Client: A loop phenylalanine stands out among the histidines at the site on this target, a Pirin N-terminal domain-containing protein.

The target sequence: MSPQFRKIDAATLHYLPASDRHPADTYFHFSFAAYHNPDNIQFGALRVLNDDNVNPHDGFGRHPHRDMEIVSYVVSGKLTHWDNATKVEATLGRGDVQVVTAGTGVWHSELNRDDEWCRFLQIWILPPAANLPVRYAQRRFDPEARLNRLLHIVGNTDNRHEVPLYLNQDVNLYVSELQDPEARVTFTVQAGRQAYVNNIEGRVAVKGVAELDERDALEVVGPAELEFSLAGPTAHFIVIEMAESAER

The starting nanobody binder: EVQLVESGGGLVQPGGSLRLSCAASRFWLYMALNYWVRQAPGKGLEWVSEIGGYVDDIKYPDSVKGRFTISRDNAKNTLYLQMNSLRPEDTAVYYCAAIPLDPWYYDPDDDFVYRGQGTLVTVSS

Co-folded model of the target and the binder:
């Protein structure tokens, strides 16, 4: 089976500017809130990818989630999490990750308590079953671990002993930050798998496929061998890999 | 403004069937928890069915289990309640209700953030 690729230009993402009801400038990769496009609801198990740039001293107050696997990846600034199940309050910075399994229900907040803007990715992964136990985990990663290499930040239940964070769903998340113009980072999307690549900052080339500017994305249906390299001075991107599905 | 509009109520004999519909506008049911609740004359609200938001987790109380079926058509943005083997004690005003899973529109002071005006079901000889 030949690989399939579809580039998604950042200019086509739905944009919601900050207002009195929304504390962030947000780009939606999929249908969310008032935005509904029946041809753009999800990519397999990936239901939400929101690119939030939160106003200083603002944020998402306490709100409930149920039956969702939620990953936050901080791009810049600082994000402060609280939840009612673990009573954990934690502040995360660039490259740090948290995972919430909402399961039976959890209340949480996500605040920017700092004087600078906070940018983070909010990622929702459909759970494999309803009513899973509530869980919270976080990790601070050494920036060198993703520098000119692909860092596996979130795994699944099969590889959870080898990856610092995990999801109950069969989804894997990887990040990379390229600064060496000679660096070549490879990733294999196996047969029966698909991946969503999002270039967070800078400009990355996917050899023989596409160049991705900031907030561009690439859908990949395997089998495919991906080779990433710089197309500008730097690049910072995420790969979200999952079971192949026709769900859009 | 968000609207939930129920329809399909009416008079039916014991043992009969009715199908209730709830059409949503300016709000997407698949982004919320969806409920059917009912209020019999002189009684409080009683939960009769639930379908989960992003994961279809369907629940019924014992009083209706096996007789009522909840479903959702996301393309039509419509919630349904198929009611079979109806009994006189099923007589009530039936409401659809939704709790958004989206943090932008949540109101923590409301048990059901959106609720329709109801549709009357009368089960009588």
């Amino acid at each position: 089976m030949s690989p399939q690729f579809r580039k998604i230009d950042a200019a086509t993402l739905h944009y919601l500017p900050a207002s009195d009801r929304h504390p962030a400038d947000t780009y939606f990769h999929f249908s969310f809130a008032a935005y509904h496009n029946p041809d753009n609801i999800q990519f397999g198990a990936l239901r939400v990818l929101n690119d939030d740039n939160v106003n200083p001293h603002d944020g998402f107050g306490r709100h409930p989630h149920r039956d969702m696997e939620i990953v936050s990846y901080v791009v810049s600034g600082k994000l402060t999490h609280w939840d009612n199940a673990t009573k954990v309050e934690a502040t995360l910075g660039r490259g740090d990750v948290q995972v919430v399994t909402a399961g039976t229900g959890v209340w949480h907040s996500e605040l920017n308590r700092d004087d600078e803007w906070c940018r983070f990715l909010q990622i929702w992964i459909l759970p494999p079953a309803a009513n899973l136990p509530v869980r919270y985990a976080q990790r601070r990663f050494d920036p060198e671990a993703r520098l000119n290499r692909l860092l596996h930040i979130v795994g699944n239940t099969d590889n959870r002993h080898e990856v610092p964070l995990y999801l109950n769903q069969d989804v894997n998340l990887y990040v990379s930050e390229l600064q060496d113009p000679e660096a070549r980072v490879t990733f294999t999307v196996q047969a029966g798998r698909q991946a969503y690549v999002n270039n967070i900052e800078g400009r990355v080339a996917v050899k023989g496929v596409a160049e991705l500017d900031e907030r561009d994305a690439l859908e990949v249906v395997g089998p495919a061998e991906l080779e990433f390299s710089l197309a500008g001075p730097t690049a910072h991107f995420i790969v979200i890999e999952m079971a192949e599905s026709a769900e859009r | 403004e968000v609207q939930l509009v129920e329809s399909g109520g009416g008079l039916v004999q014991p043992g009969g069937s009715l199908r209730l519909s709830c059409a949503a506008s300016r709000f997407w049911l698949y982004m919320a928890l969806n409920y059917w609740v009912r209020q019999a004359p002189g009684k409080g609200l009683e939960w009769v069915s639930e379908i989960g938001g992003y994961v279809d987790d369907i629940k019924y109380p014992d009083s209706v289990k096996g007789r009522f079926t909840i479903s959702r058509d996301n393309a039509k943005n419509t919630l349904y309640l198929q009611m079979n083997s109806l009994r006189p004690e099923d007589t009530a005003v039936y409401y659809c209700a939704a709790i958004p899973l989206d943090p932008w529109y949540y109101d923590p002071d409301d048990d059901f953030v959106y609720r329709g005006q109801g549709t009357l079901v009368t089960v009588s000889s």

Consultant: The structures and binding effects here are all predictions; nothing is measured. Numbering is sequential along each chain, with no antibody scheme.

Client: Binder I58, in CDR2, has no consistent target contact. Is the I58->T variant a stronger binder?

Consultant: Yes, it is predicted to be much stronger and becomes the current lead. Threonine makes no lasting contact either. Binder W104 now reaches target L16, but the contacts don't explain so large a gain.

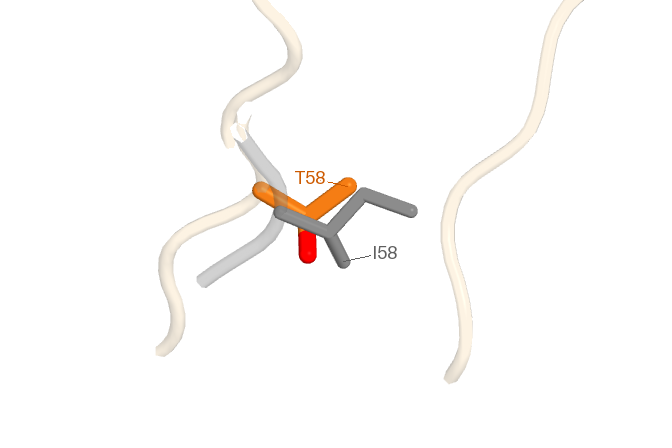
I58->T, with the old side chain gray and the new orange; target residues, blue in close-ups, are too distant to appear here. Here and below, any dashes link polar atoms that lie close in one sampled model; a bond that most other predictions lack is treated as absent in the text.

Client: Binder W104, in CDR3, touches target L16, H22, F28 and A33, hydrogen-bonding to H22. True or false: W104->Y would cost some binding.

Consultant: False; it gains predicted binding and is carried forward. Tyrosine nestles among target H22, F28, F32, A33 and F60, while binder L101 picks up target P64. The smaller ring probably fits this aromatic pocket better.

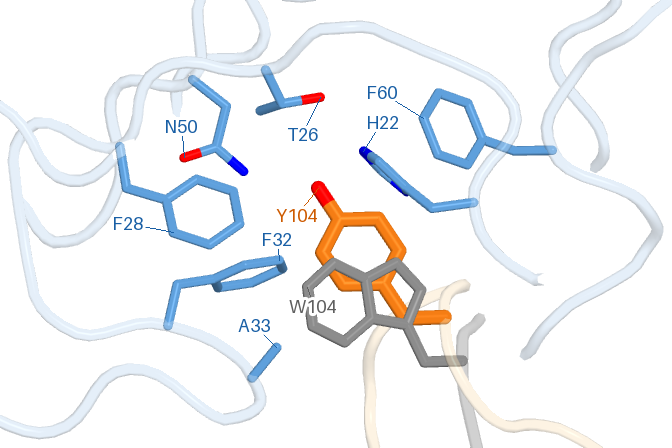
W104->Y among target H22, F28, F32, A33 and F60.

Client: In CDR3, binder I99 grazes target P64, and binder P103 rests on target F60 and H63. Is binding enhanced by I99->L/P103->N?

Consultant: No, it is greatly diminished in the model. Neither new residue keeps a stable contact, and CDR2's contacts rearrange. Losing proline's rigidity and packing may matter, though the two substitutions aren't separated.

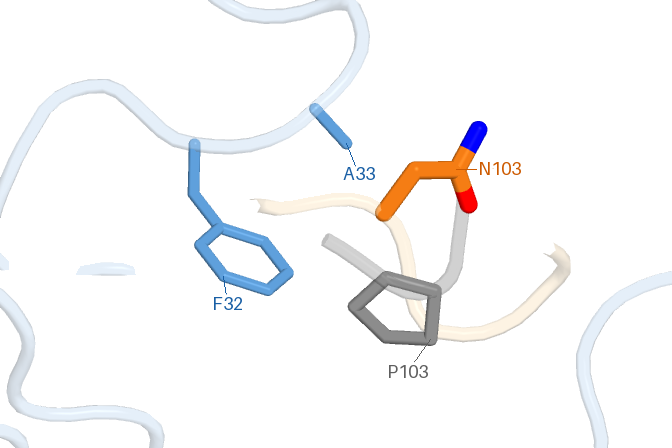
P103->N near target F32 and A33, with the old binder overlaid on the new pose.

Client: Would P103->H alone, replacing that proline against target F60 and H63, help or hurt?

Consultant: Hurt, badly, by the prediction. Histidine only brushes target F32, H63, P64, H65 and W124, and binder L101 loses target P64. This spot seems to suit a compact ring that constrains the loop.

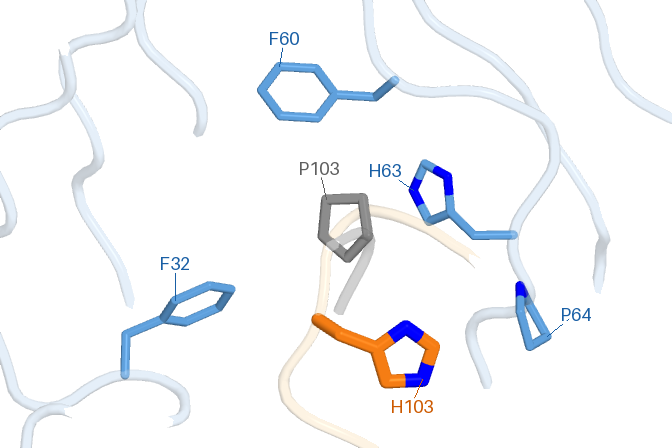
P103->H beside target F32, F60, H63 and P64.

Client: In CDR1, binder W28 lies against target A34 and H36. Binder Y30 touches target I41 and H36, hydrogen-bonding to the latter. If we swap in W28->D/Y30->K, does the binder hold on any differently?

Consultant: Yes, it is expected to lose much of its hold. No reliable pose emerges, so the new contacts are unknown. Trading two aromatic side chains for charged ones plausibly removes the packing around target H36.

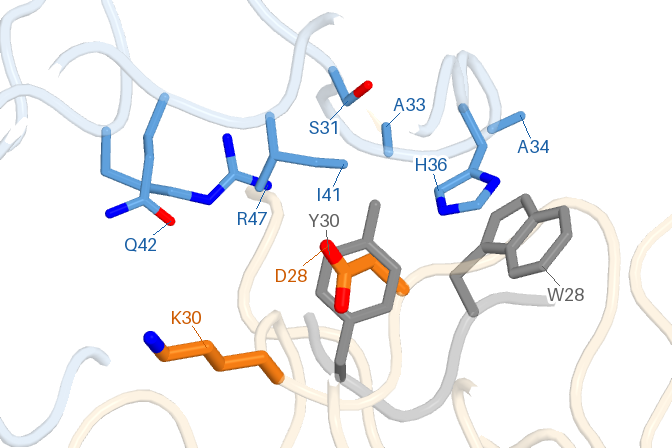
W28->D/Y30->K near target A34, H36, I41 and R47.

Client: Binder Y104 sits among target H22, F28, F32, A33 and F60. Is the Y104->F variant a stronger binder?

Consultant: No, it is predicted to bind about as well, so tyrosine stays. Phenylalanine keeps those neighbors and touches target L16, suggesting that the ring matters more than the hydroxyl.

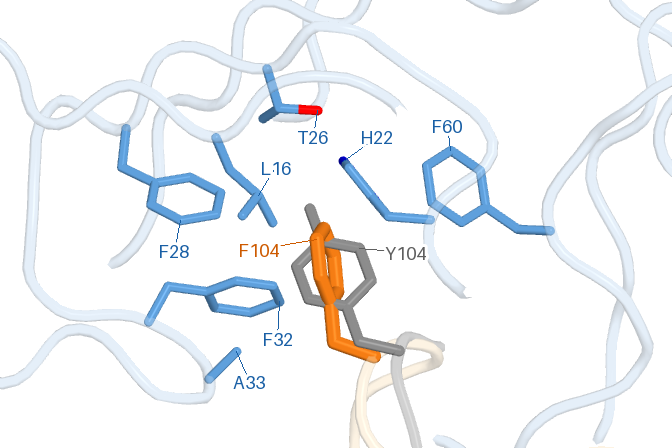
Y104->F among target L16, H22, F28, F32 and F60.

Client: In CDR3, binder D102 lies against target F32 and A33, while binder P108 has no regular partner. True or false: D102->V/P108->D would cost some binding.

Consultant: False; computed binding improves, making this the current lead. Valine keeps the same neighbors, binder D108 hydrogen-bonds to the target's R62 backbone, and binder P103 gains target F32. Valine may suit that nonpolar patch better than a charge, but either substitution could be responsible.

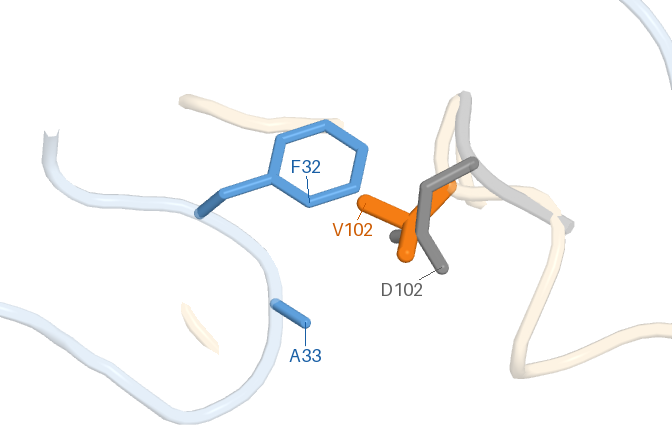
D102->V against target F32 and A33.

Client: Binder E50, in CDR2, forms a salt bridge with target R66. Is binding enhanced by E50->G?

Consultant: No, predicted binding is sharply diminished, with no trustworthy pose. The likely cause is the lost charge pair, although glycine could also loosen the binder's backbone.

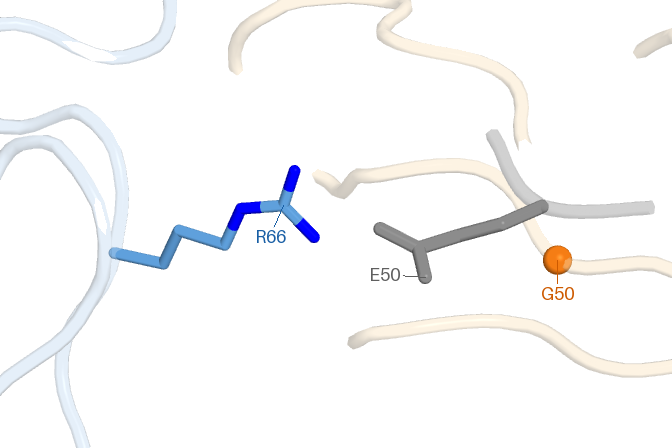
E50->G beside target R66.

Client: Binder M31, in CDR1, covers target S31, F32 and A33. Binder V55, in CDR2, meets target D67, P127 and A130. Would M31->D/V55->W help or hurt?

Consultant: Hurt, considerably, in the model. Aspartate pairs with target R47, and tryptophan spreads over target D67 and P127 through A130, hydrogen-bonding to the P127 backbone. But the pose shifts, and binder Y54 loses target R47 and W124. The new contacts apparently fail to compensate.

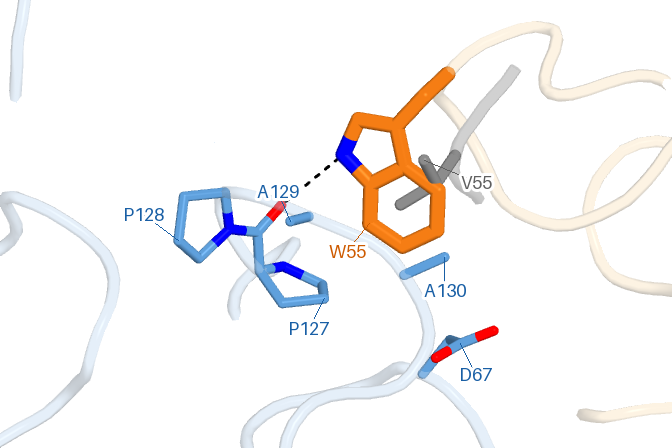
V55->W by target D67 and P127 through A130, with the old binder overlaid on the new pose.

Client: Binder D108 hydrogen-bonds to the target's R62 backbone. With D108->G, does the binder hold on any differently?

Consultant: Not really; the predicted hold is about the same, and aspartate stays. Glycine has no lasting contact, so that bond looks dispensable. The earlier gain may therefore come from binder V102 or from removing the proline at 108.

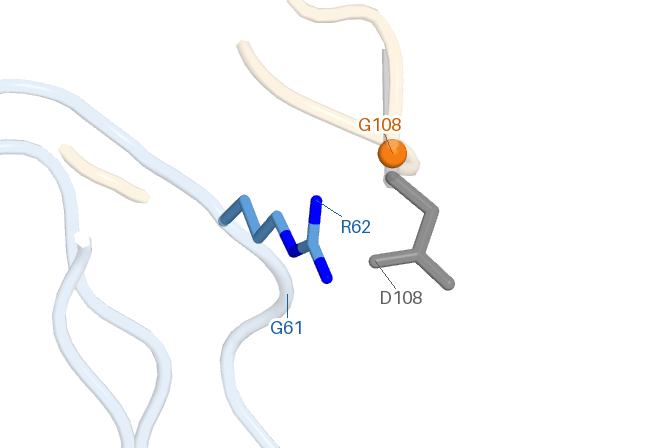
D108->G beside target G61 and R62.

Client: Binder Y105, in CDR3, has no persistent target contact in the current lead. Is the Y105->D variant stronger?

Consultant: No, it is modelled as a weaker binder. Aspartate finds no partner either, and binder Y106 loses target W107. The effect may be indirect, through the loop's shape.

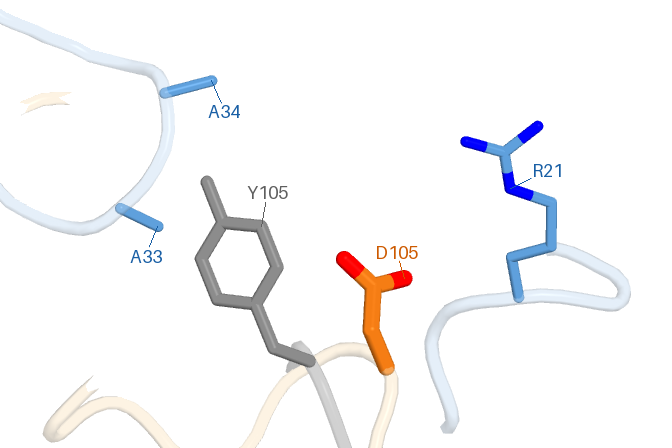
Y105->D near target R21, A33 and A34.

Client: Binder Y104 now touches target L16, H22, F28, F32, A33 and F60. True or false: Y104->Q would cost some binding.

Consultant: True, predicted binding drops. Glutamine holds none of those contacts steadily, and binder Y106 again loses target W107. A flexible polar chain probably cannot fill the pocket as a ring does.

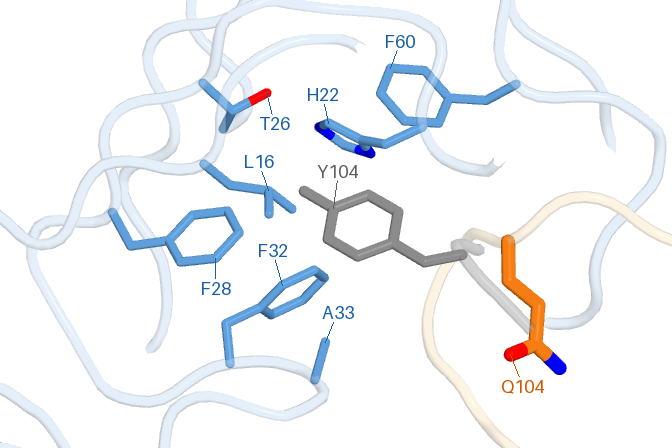
Y104->Q among target L16, H22, F28, F32 and F60.

Client: Binder Y30 engages target H36 and I41, and binder Y106, in CDR3, leans on target H63, P64 and W107. Is binding enhanced by Y30->D/Y106->I?

Consultant: No, it is computed to be far weaker. Aspartate forms a salt bridge with target R47, isoleucine has no firm contact, and the pose moves, drawing binder M31 off target S31 and A33. Either missing ring could account for the loss.

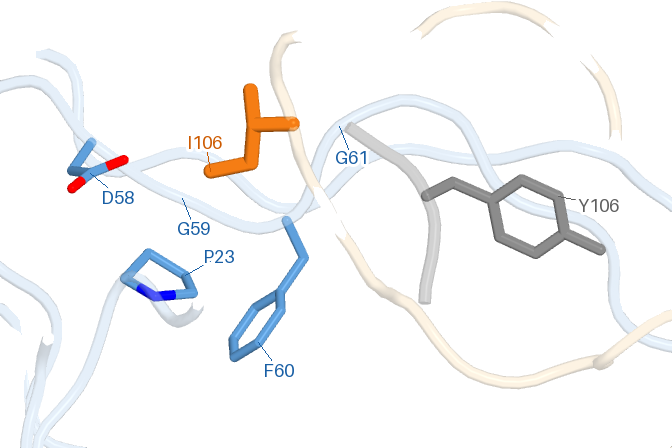
Y106->I near target P23 and D58 through G61, with the old binder overlaid on the new pose.

Client: Binder W28 rests against target H36. Would W28->P help or hurt?

Consultant: Hurt, according to the prediction. Proline only skims target A33 and H36, probably offering too little surface to replace the indole.

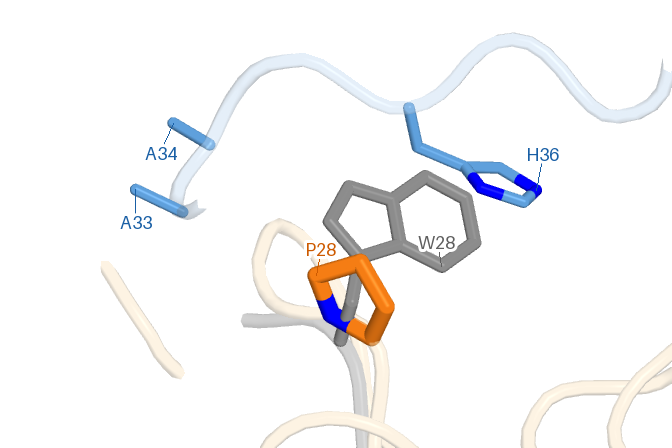
W28->P beside target A33, A34 and H36.

Client: Which design comes out best?

Consultant: The one carrying I58->T/D102->V/W104->Y/P108->D. It is predicted to bind far better than the start, with a confidently modelled interface.

Its sequence: EVQLVESGGGLVQPGGSLRLSCAASRFWLYMALNYWVRQAPGKGLEWVSEIGGYVDDTKYPDSVKGRFTISRDNAKNTLYLQMNSLRPEDTAVYYCAAIPLVPYYYDDDDDFVYRGQGTLVTVSS

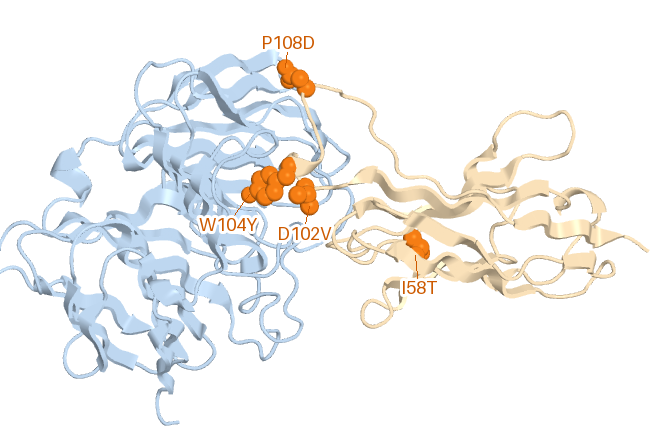
The final complex, target pale blue and binder pale orange, with side chains that differ from the start as orange spheres.

Client: So what does this target want from a binder?

Consultant: In CDR3, the predictions favor tyrosine or phenylalanine at 104 for the pocket around target F28, F32 and F60, with proline at 103. Elsewhere they favor glutamate at 50 opposite target R66, and tryptophan at 28 against target H36. Binder T58 and Y105 are preferred despite lacking steady contacts.

Binder Y30, M31, V55, V102 and Y106 supply aromatic or nonpolar packing, though their support comes only from paired substitutions. Position 108 accepts aspartate or glycine. The predictions argue against replacing the binder's aromatic residues with charged or flexible polar ones, and against accepting a shifted pose in exchange for a new salt bridge.